Antibody Fv variants against a Butyrivibrio ferric uptake regulator family protein

The target is a ferric uptake regulator family protein from Butyrivibrio, possibly a single domain of it. The site is a mostly helical surface with adjoining loops, mixing charged, small polar and hydrophobic side chains.

Target sequence: MSNEFVISLLKDKGFRITKQRKLIIDIILSSDGASCKEIYHKVSAKDKTVGSATVYRMIRLLEDIGVLKHVDMIALQGR

Starting Fv: VH: QVQLVQSGAEVKKPGSSVKVSCKASGYTFTIDFINWVRQAPGQGLEYLGIIDPDNGKANYNEKFKGRVTITADKSTSTAYMELSSLRSEDTAVYYCARESVRRSSSKYDGYVWGQGTMVTVSS VL: DVVMTQSPLSLPVTLGQPASISCRSSQSLLQLDGVSTLYWFQQRPGQSPRRLIYQFFFRDSGVPDRFSGSGSGTDFTLKISRVEAEDVGVYYCMQVLGDLGTFGQGTKLEIK

Here is the predicted structure of the unmutated complex.
């Protein structure tokens, strides 16, 4: 799953790809098998202004559009 | 059977503080967020803030920053909201609400609200 | 600083007919800096609120499919395809920016 493909899906729904959104997407897509908590820690290490609710809601959005699944960890889905 | 049970009604004087508790059951307390919302009599909903119980970090509506403190106690599965320097316009029902971020655990998905706590500020 | 404005504030509807509730933001929610989203809530008389819609469009678990969310930019709509007696109550949109929410003023739905 490429970052460009996910970004294009979000752009098609009218989302602006802000610096924060790109950071979160890039970390999620490079972290197959990671927990949501690990994703938050990676994001927080790069941008302390990003809250955990923001990260988890973004993970939920990506799950709802079919990019990933999560139970306790990220499982990326095929294109 | 996700349930949020809030502390009982309170009557307070202007200038004092109130601390409302919100005890969670039926899910793992640390995996979901707790939002705090209030509603003055006959009025709409007003957002106060949110806490991540896993790390204890809270964020606040700027209107209330400096007067509101939101905390969580993992050992008792209880969230708290404290509002200081109370005014008559703070008279409201205060709600806690658990926000699920896990779609795949669907039985307990969504936004579950406590029963509300009436706080009356009067002289 | 996003202000959420709902219309109408009062909405009398005939049972079985469609209803539409609008929520307008002072700035485009899809174009804001950071990460933004929109929820819709229902509050029946004397009850705690209930979330209907999250992430602009998705129904929460257990919400009937007669409820739908739509919109773009600054204008968002909650639709009820066929109003039922149990739908009486006040409906709120809530903008979420980053971690924090901001409610609209509410729309009271009544059966006429």
């Amino acid at each position: 799953m490429s970052n460009e493909f996910v970004i294009s899906l979000l752009k098609d729904k009218g989302f602006r790809i802000t610096k924060q959104r790109k950071l979160i997407i890039d970390i999620i897509l490079s972290s197959d098998g990671a927990s949501c908590k690990e994703i938050y820690h990676k994001v927080s290490a790069k941008d302390k202004t990003v809250g955990s609710a923001t990260v988890y809601r973004m993970i939920r959005l990506l799950e709802d559009i079919g990019v990933l699944k999560h139970v306790d960890m990220i499982a990326l889905q095929g294109r | 059977q996700v349930q949020l049970v809030q502390s009982g009604a309170e009557v307070k004087k202007p200038g004092s503080s109130v601390k409302v508790s919100c005890k969670a059951s039926g899910y793992t307390f640390t995996i979901d967020f707790i939002n705090w919302v209030r509603q003055a009599p006959g009025q709409g909903l007003e957002y106060l803030g949110i806490i991540d119980p896993d790390n204890g970090k809270a964020n606040y509506n700027e209107k209330f920053k400096g007067r509101v403190t939101i905390t969580a106690d993992k050992s008792t599965s209880t969230a708290y909201m404290e509002l200081s320097s109370l005014r008559s316009e703070d008279t409201a029902v205060y709600y806690c609400a658990r926000e699920s971020v896990r779609r795949s655990s669907s039985k307990y998905d969504g936004y579950v609200w406590g029963q509300g706590t009436m706080v009356t500020v009067s002289s | 600083d996003v202000v959420m404005t709902q219309s109408p504030l009062s909405l009398p509807v005939t049972l079985g007919q469609p209803a539409s509730i609008s929520c307008r933001s002072s700035q485009s929610l899809l174009q804001l800096d950071g990460v933004s989203t929109l929820y819709w809530f229902q509050q029946r008389p004397g009850q705690s609120p209930r979330r209907l819609i999250y992430q602009f469009f998705f129904r929460d678990s257990g919400v009937p499919d007669r409820f739908s969310g739509s919109g773009s930019g600054t204008d968002f709509t909650l639709k009820i395809s066929r109003v039922e007696a149990e739908d009486v109550g006040v409906y709120y949109c809530m903008q979420v920016l980053g971690d924090l929410g901001t409610f609209g003023q509410g729309t009271k739905l009544e059966i006429k």

Binder residues carry H: for the heavy chain or L: for the light chain, and unprefixed residues belong to the target. Numbering is sequential along each chain. All structures are computed, and every outcome comes from comparing predicted interfaces, not from measurement. Each variant is made from the reference, the best design so far, and judged against it.

The first variant combines H:p.Arg103Tyr in CDR-H3 with L:p.Gly34Lys in CDR-L1. The arginine forms a salt bridge with Asp64, and the glycine backbone hydrogen-bonds to Thr18. Basically, the pair pushes predicted binding upward and becomes the reference. The tyrosine only grazes Arg60 and His70, while the lysine keeps the backbone bond. L:Asp33 gains backbone bonds to Thr18 and Gln20, and L:Gln55 meets Phe15. A better-seated light chain may outweigh the lost salt bridge, though neither mutation can be credited alone.

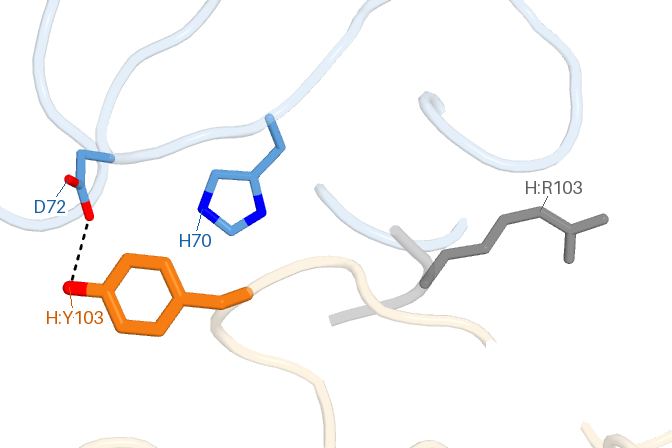
H:p.Arg103Tyr near His70 and Asp72, with the old binder overlaid on the new pose, the old side chain gray, the new one orange and target residues blue. The close-ups each come from a single predicted structure, whose polar contacts are dashed; the discussion ignores those that don't recur across predictions.

L:p.Asp99Tyr changes a CDR-L3 aspartate that lies against Gly51 and Ala53 and hydrogen-bonds to Thr54 and, through its backbone, Arg57. Here's the takeaway: predicted binding deteriorates sharply. Tyrosine keeps the packing and bonds to Ser52, but loses the bonds to Thr54 and Arg57. That network probably depends on a short carboxylate fitting against the start of the target helix.

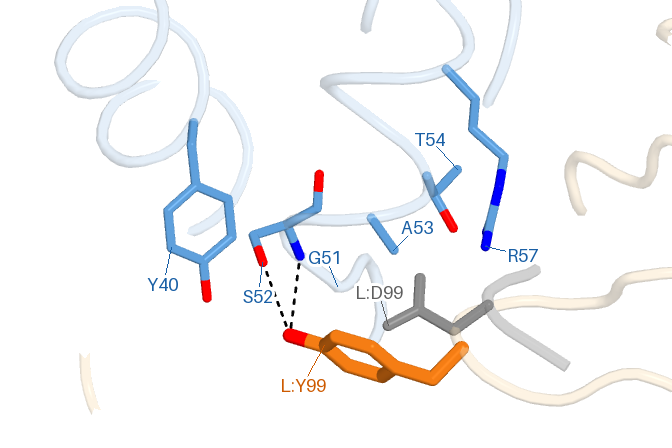
L:p.Asp99Tyr with Gly51, Ser52, Ala53, Thr54 and Arg57.

H:p.Ser104Tyr in CDR-H3 comes with L:p.Ser36Tyr in CDR-L1. The heavy-chain serine brushes Arg60 and Glu63, and the light-chain serine bonds to Arg21 through its backbone. Probably, the pair leaves the modeled binder holding the target far less tightly. H:Tyr104 rests on Arg60 and Glu63, and L:Tyr36 contacts Gln20, Arg21, Ile24 and Thr54. However, backbone bonds from L:Asp33 to Gln20 and L:Lys34 to Thr18 disappear, suggesting that added bulk displaces CDR-L1.

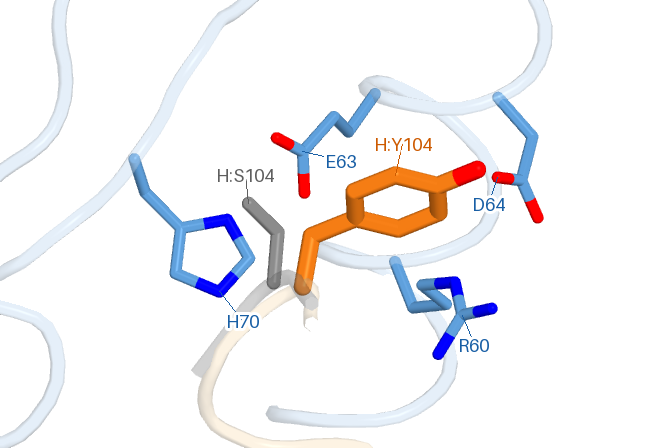
H:p.Ser104Tyr with Arg60, Glu63, Asp64 and His70.

H:p.Asn55Leu, at a CDR-H2 position marginally touching Tyr40 and Ser52, is paired with L:p.Asp99Tyr, again replacing the partner of Thr54 and Arg57. Modeling suggests that the binder loses much of its affinity. Leucine settles against Tyr40, but the tyrosine again trades the aspartate's bonds for bonds to Ser52. Its effect alone could account for the loss, leaving the leucine's contribution unknown.

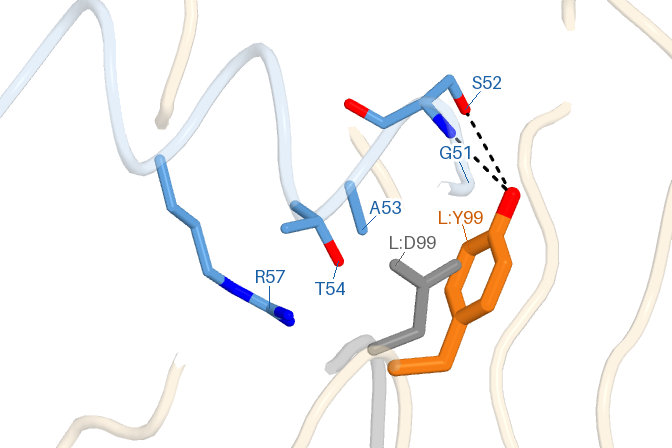
L:p.Asp99Tyr beside Gly51 through Thr54 and Arg57.

H:p.Phe33Leu replaces a CDR-H1 ring that contacts Ser52, Ala53 and Tyr56. Basically, the mutation pushes computed binding upward, and it is carried forward. Leucine touches only Ala53, and H:Asp109 loses a salt bridge with Arg60. The contacts do not explain the gain, although a smaller side chain might sit more easily against this helix.

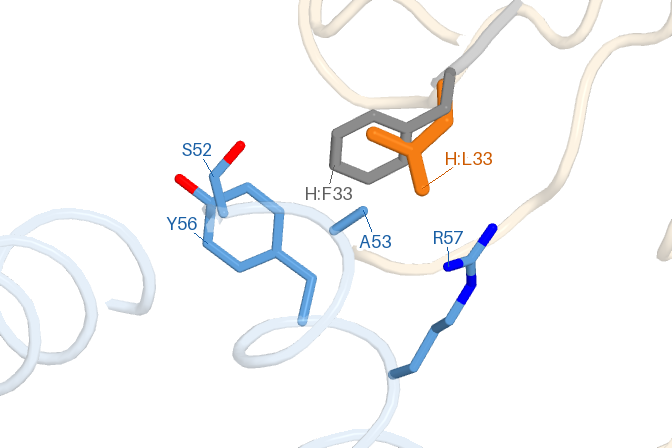
H:p.Phe33Leu with Ser52, Ala53, Tyr56 and Arg57.

L:p.Lys34Gly and L:p.Val35Ile alter neighbors in CDR-L1. In this reference both touch Gln20, and the valine also contacts Arg21 and Thr54 and makes a backbone bond to Gln20. The takeaway for this pair is that predicted binding deteriorates greatly. Glycine hardly reaches the target, while isoleucine adds Ile24, and both L:Ile35 and L:Asp33 lack the earlier backbone bonds to Gln20. Extra flexibility, extra bulk or both could unsettle the loop.

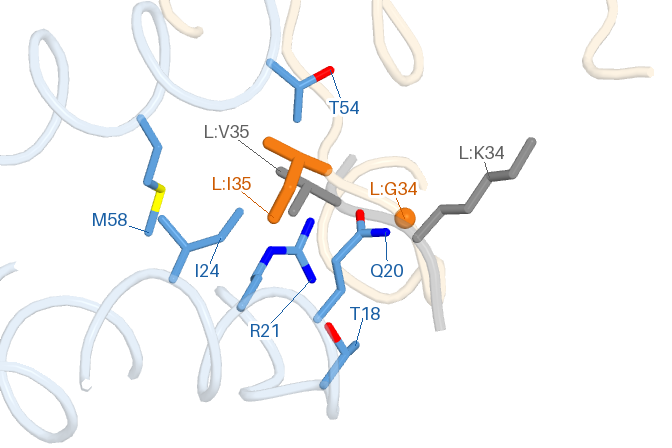
L:p.Lys34Gly and L:p.Val35Ile with Thr18, Gln20, Arg21, Ile24 and Thr54.

H:p.Ser100Trp enlarges a CDR-H3 residue that only skims Arg60. The mutation is expected to leave the binder attached less tightly. Tryptophan engages Arg60 no better, while L:Asp33 loses its bond to Gln20 and L:Gln55 leaves Phe15. The large ring may shift the pose without supplying useful contact.

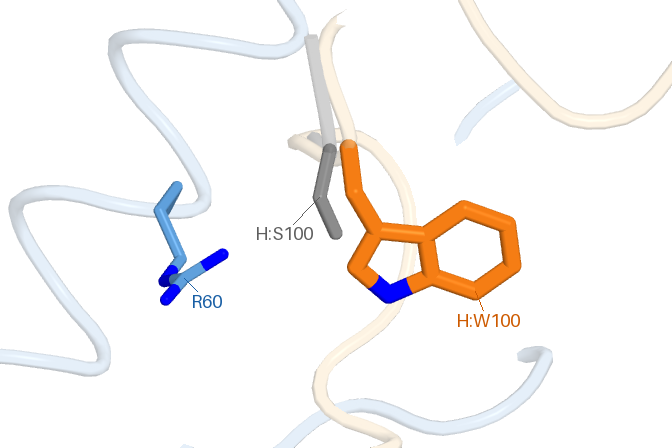
H:p.Ser100Trp beside Arg60.

H:p.Asn55Thr changes the CDR-H2 asparagine at the fringe of Tyr40 and Ser52. Modeling suggests that the binder retains about the same affinity, and the reference stands. Threonine just brushes Tyr40, so exchanging small polar residues at this edge seems to matter little.

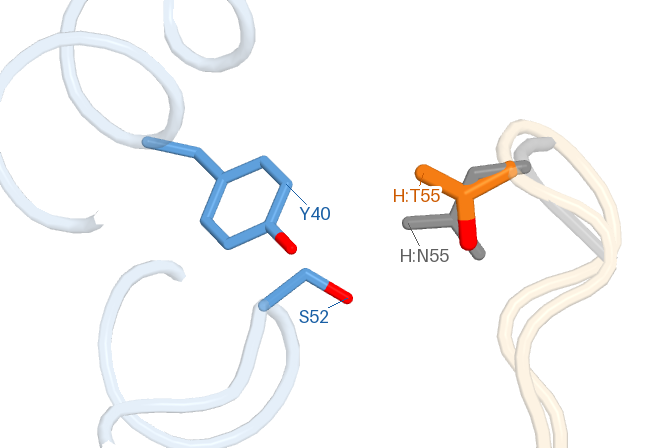
H:p.Asn55Thr with Tyr40 and Ser52.

L:p.Leu32Thr replaces a CDR-L1 leucine in faint contact with Arg16 and Thr18. Basically, it moves predicted binding upward and joins the reference. Threonine is equally peripheral, but L:Leu30 now lies against Arg16 and bonds to it through the backbone, while L:Val35 loses its bond to Gln20. The benefit looks indirect, perhaps because a smaller, polar residue lets the loop settle toward Arg16.

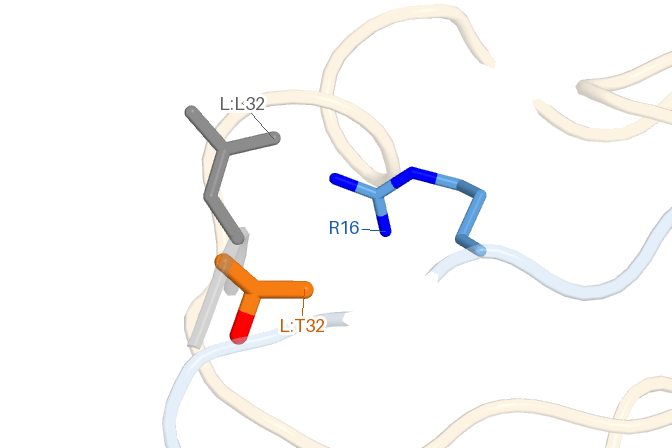
L:p.Leu32Thr beside Arg16.

H:p.Ser104Tyr is next combined with L:p.Gln55Thr in CDR-L2. The serine now bonds to the His70 backbone, while the glutamine contacts Phe15 and Leu61 and bonds to the Arg57 backbone. Here's the takeaway for the combination: computed binding deteriorates steeply. Tyrosine lies against Arg60 and Glu63, and threonine keeps Phe15 and Leu61, but both bonds to the target backbone vanish. Either loss could matter, since tyrosine is probably too large to mimic serine and threonine too short to replace glutamine.

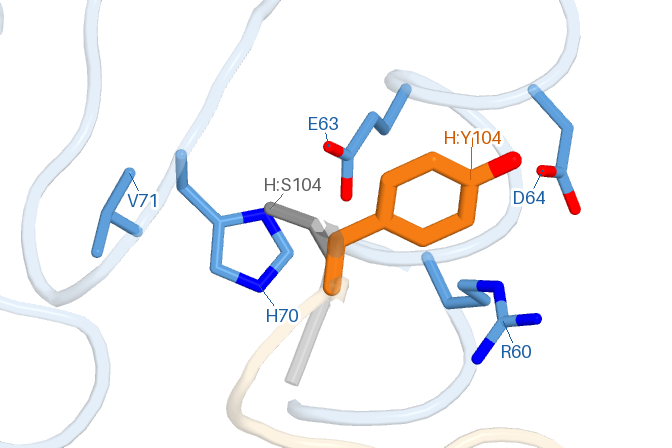
H:p.Ser104Tyr with Arg60, Glu63, Asp64, His70 and Val71.

H:p.Leu33Trp accompanies H:p.Asp109Gln in CDR-H3. The leucine touches Ala53, and the aspartate has regained its Arg60 salt bridge in this reference. Probably, these mutations leave the binder gripping far less tightly, as modeled. Tryptophan contacts Ser52, Ala53 and Tyr56 and hydrogen-bonds to Ser52, whereas glutamine finds no stable partner. Crowding would fit the earlier preference for leucine over phenylalanine, but the lost charge pair may also contribute.

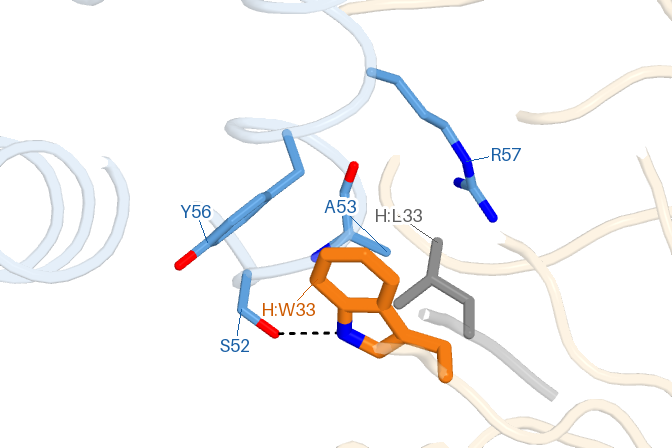
H:p.Leu33Trp with Ser52, Ala53, Tyr56 and Arg57.

L:p.Tyr54Phe removes the hydroxyl from a framework tyrosine that leans on Asp64 and hydrogen-bonds to it. Modeling suggests that affinity is roughly retained, so the reference is unchanged. Phenylalanine contacts Arg60 and Asp64, and the H:Ser100 backbone gains a bond to Arg60. The hydroxyl appears dispensable, or the new contacts offset its loss.

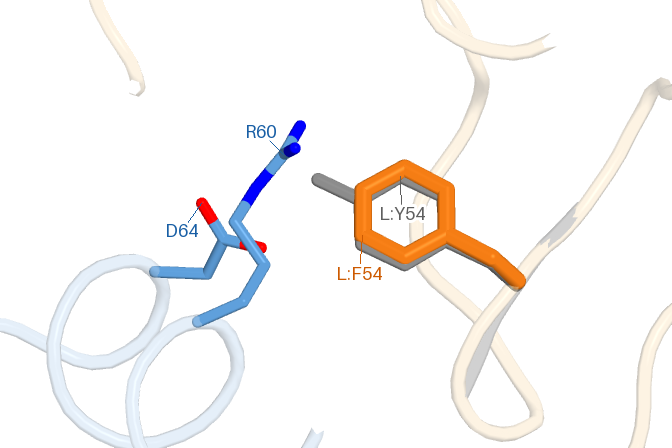
L:p.Tyr54Phe with Arg60 and Asp64.

H:p.Asp52Lys reverses the charge of a CDR-H2 residue hydrogen-bonded to Ser52. Basically, it drives predicted binding far downward. Lysine gives up that bond and lies against Tyr56, which H:Arg102 no longer contacts, and H:Asp54 loses its packing with Lys37. A long cation is likely a poor substitute for a short acceptor near an already basic surface.

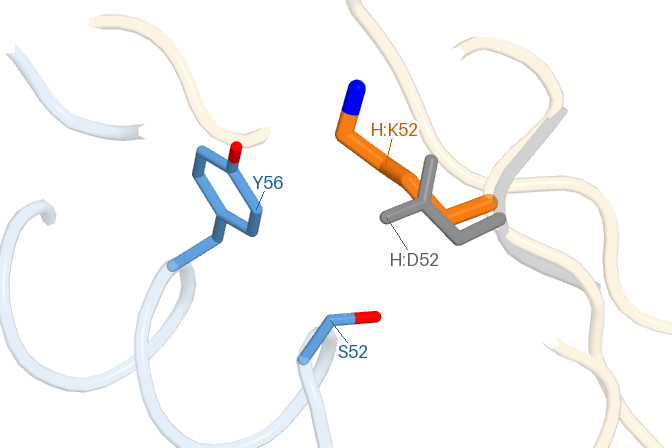
H:p.Asp52Lys with Ser52 and Tyr56.

L:p.Asp99His exchanges the CDR-L3 aspartate bonded to Thr54 and Arg57. The takeaway here is that modeled binding deteriorates severely. Histidine contacts Gly51 and bonds to its backbone, but loses Ala53, Thr54 and Arg57. As with tyrosine, a new hydrogen bond nearby apparently cannot replace the aspartate's network.

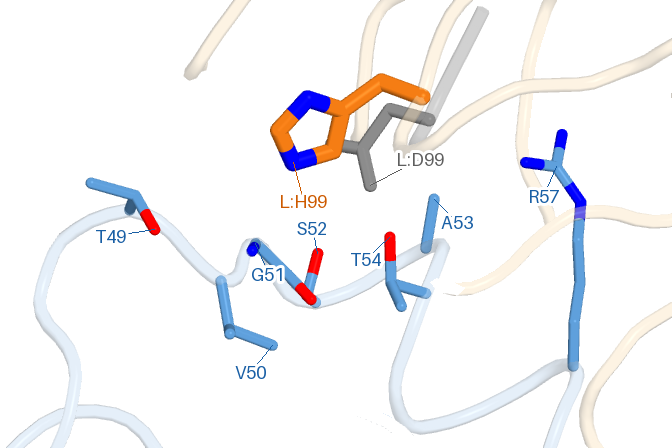
L:p.Asp99His with Gly51, Ala53, Thr54 and Arg57.

L:p.Val35Glu puts a charge where the CDR-L1 valine nestles among Gln20, Arg21 and Thr54. The prediction is that it leaves the binder holding less tightly. Glutamate forms a salt bridge with Arg21 and a backbone bond to Gln20, but L:Leu30 loses its packing with Arg16 and L:Lys34 its bond to Thr18. The charge pair seems not to repay the disturbance along the loop.

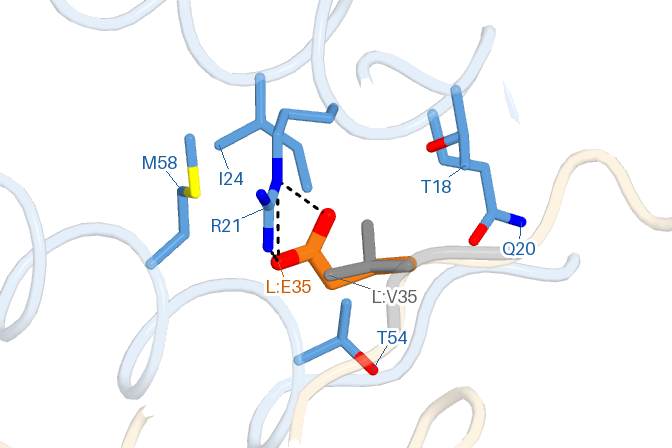
L:p.Val35Glu with Thr18, Gln20, Arg21 and Thr54.

The best design overall carries H:p.Phe33Leu, H:p.Arg103Tyr, L:p.Leu32Thr and L:p.Gly34Lys. Its predicted binding is far better than that of the start, and its interface is modeled with confidence.

Final Fv: VH: QVQLVQSGAEVKKPGSSVKVSCKASGYTFTIDLINWVRQAPGQGLEYLGIIDPDNGKANYNEKFKGRVTITADKSTSTAYMELSSLRSEDTAVYYCARESVRYSSSKYDGYVWGQGTMVTVSS VL: DVVMTQSPLSLPVTLGQPASISCRSSQSLLQTDKVSTLYWFQQRPGQSPRRLIYQFFFRDSGVPDRFSGSGSGTDFTLKISRVEAEDVGVYYCMQVLGDLGTFGQGTKLEIK

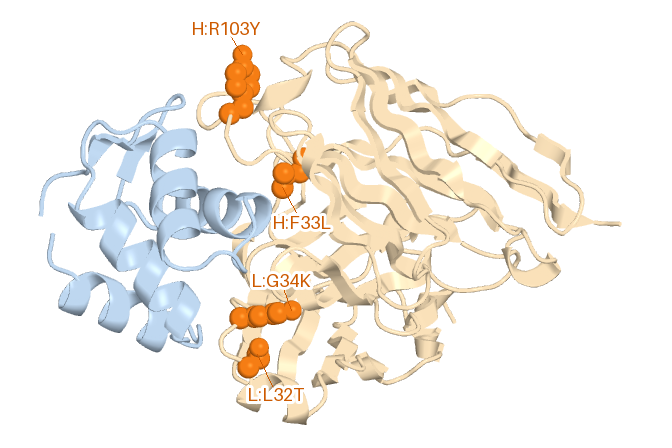
The final complex, with the target pale blue, the binder pale orange and side chains that differ from the start as orange spheres.

The predictions favor a binder that meets this target with short, precisely placed polar groups. The clearest cases are L:Asp99, against Thr54 and Arg57, and H:Asp52, against Ser52. Acidic H:Asp54, H:Glu99 and H:Asp109 pair with Lys37, Arg57 and Arg60 respectively, and the CDR-L2 phenylalanines cover Phe15 and Ile65, though none of these is varied alone. Keeping H:Ser104 and L:Gln55 for their bonds to the target backbone also looks prudent, on evidence from paired mutations.

In CDR-L1, the models favor backbone bonding along Arg16 to Arg21, with threonine at L:32, compact valine at L:35 and, less certainly, lysine at L:34 and serine at L:36. A medium aliphatic side chain suits H:33, while H:55 accepts asparagine or threonine and L:54 accepts tyrosine or phenylalanine. The predictions argue against rings at L:99, lysine at H:52, glutamate at L:35, tryptophan at H:100, and added bulk that gains local contact at the expense of existing hydrogen bonds.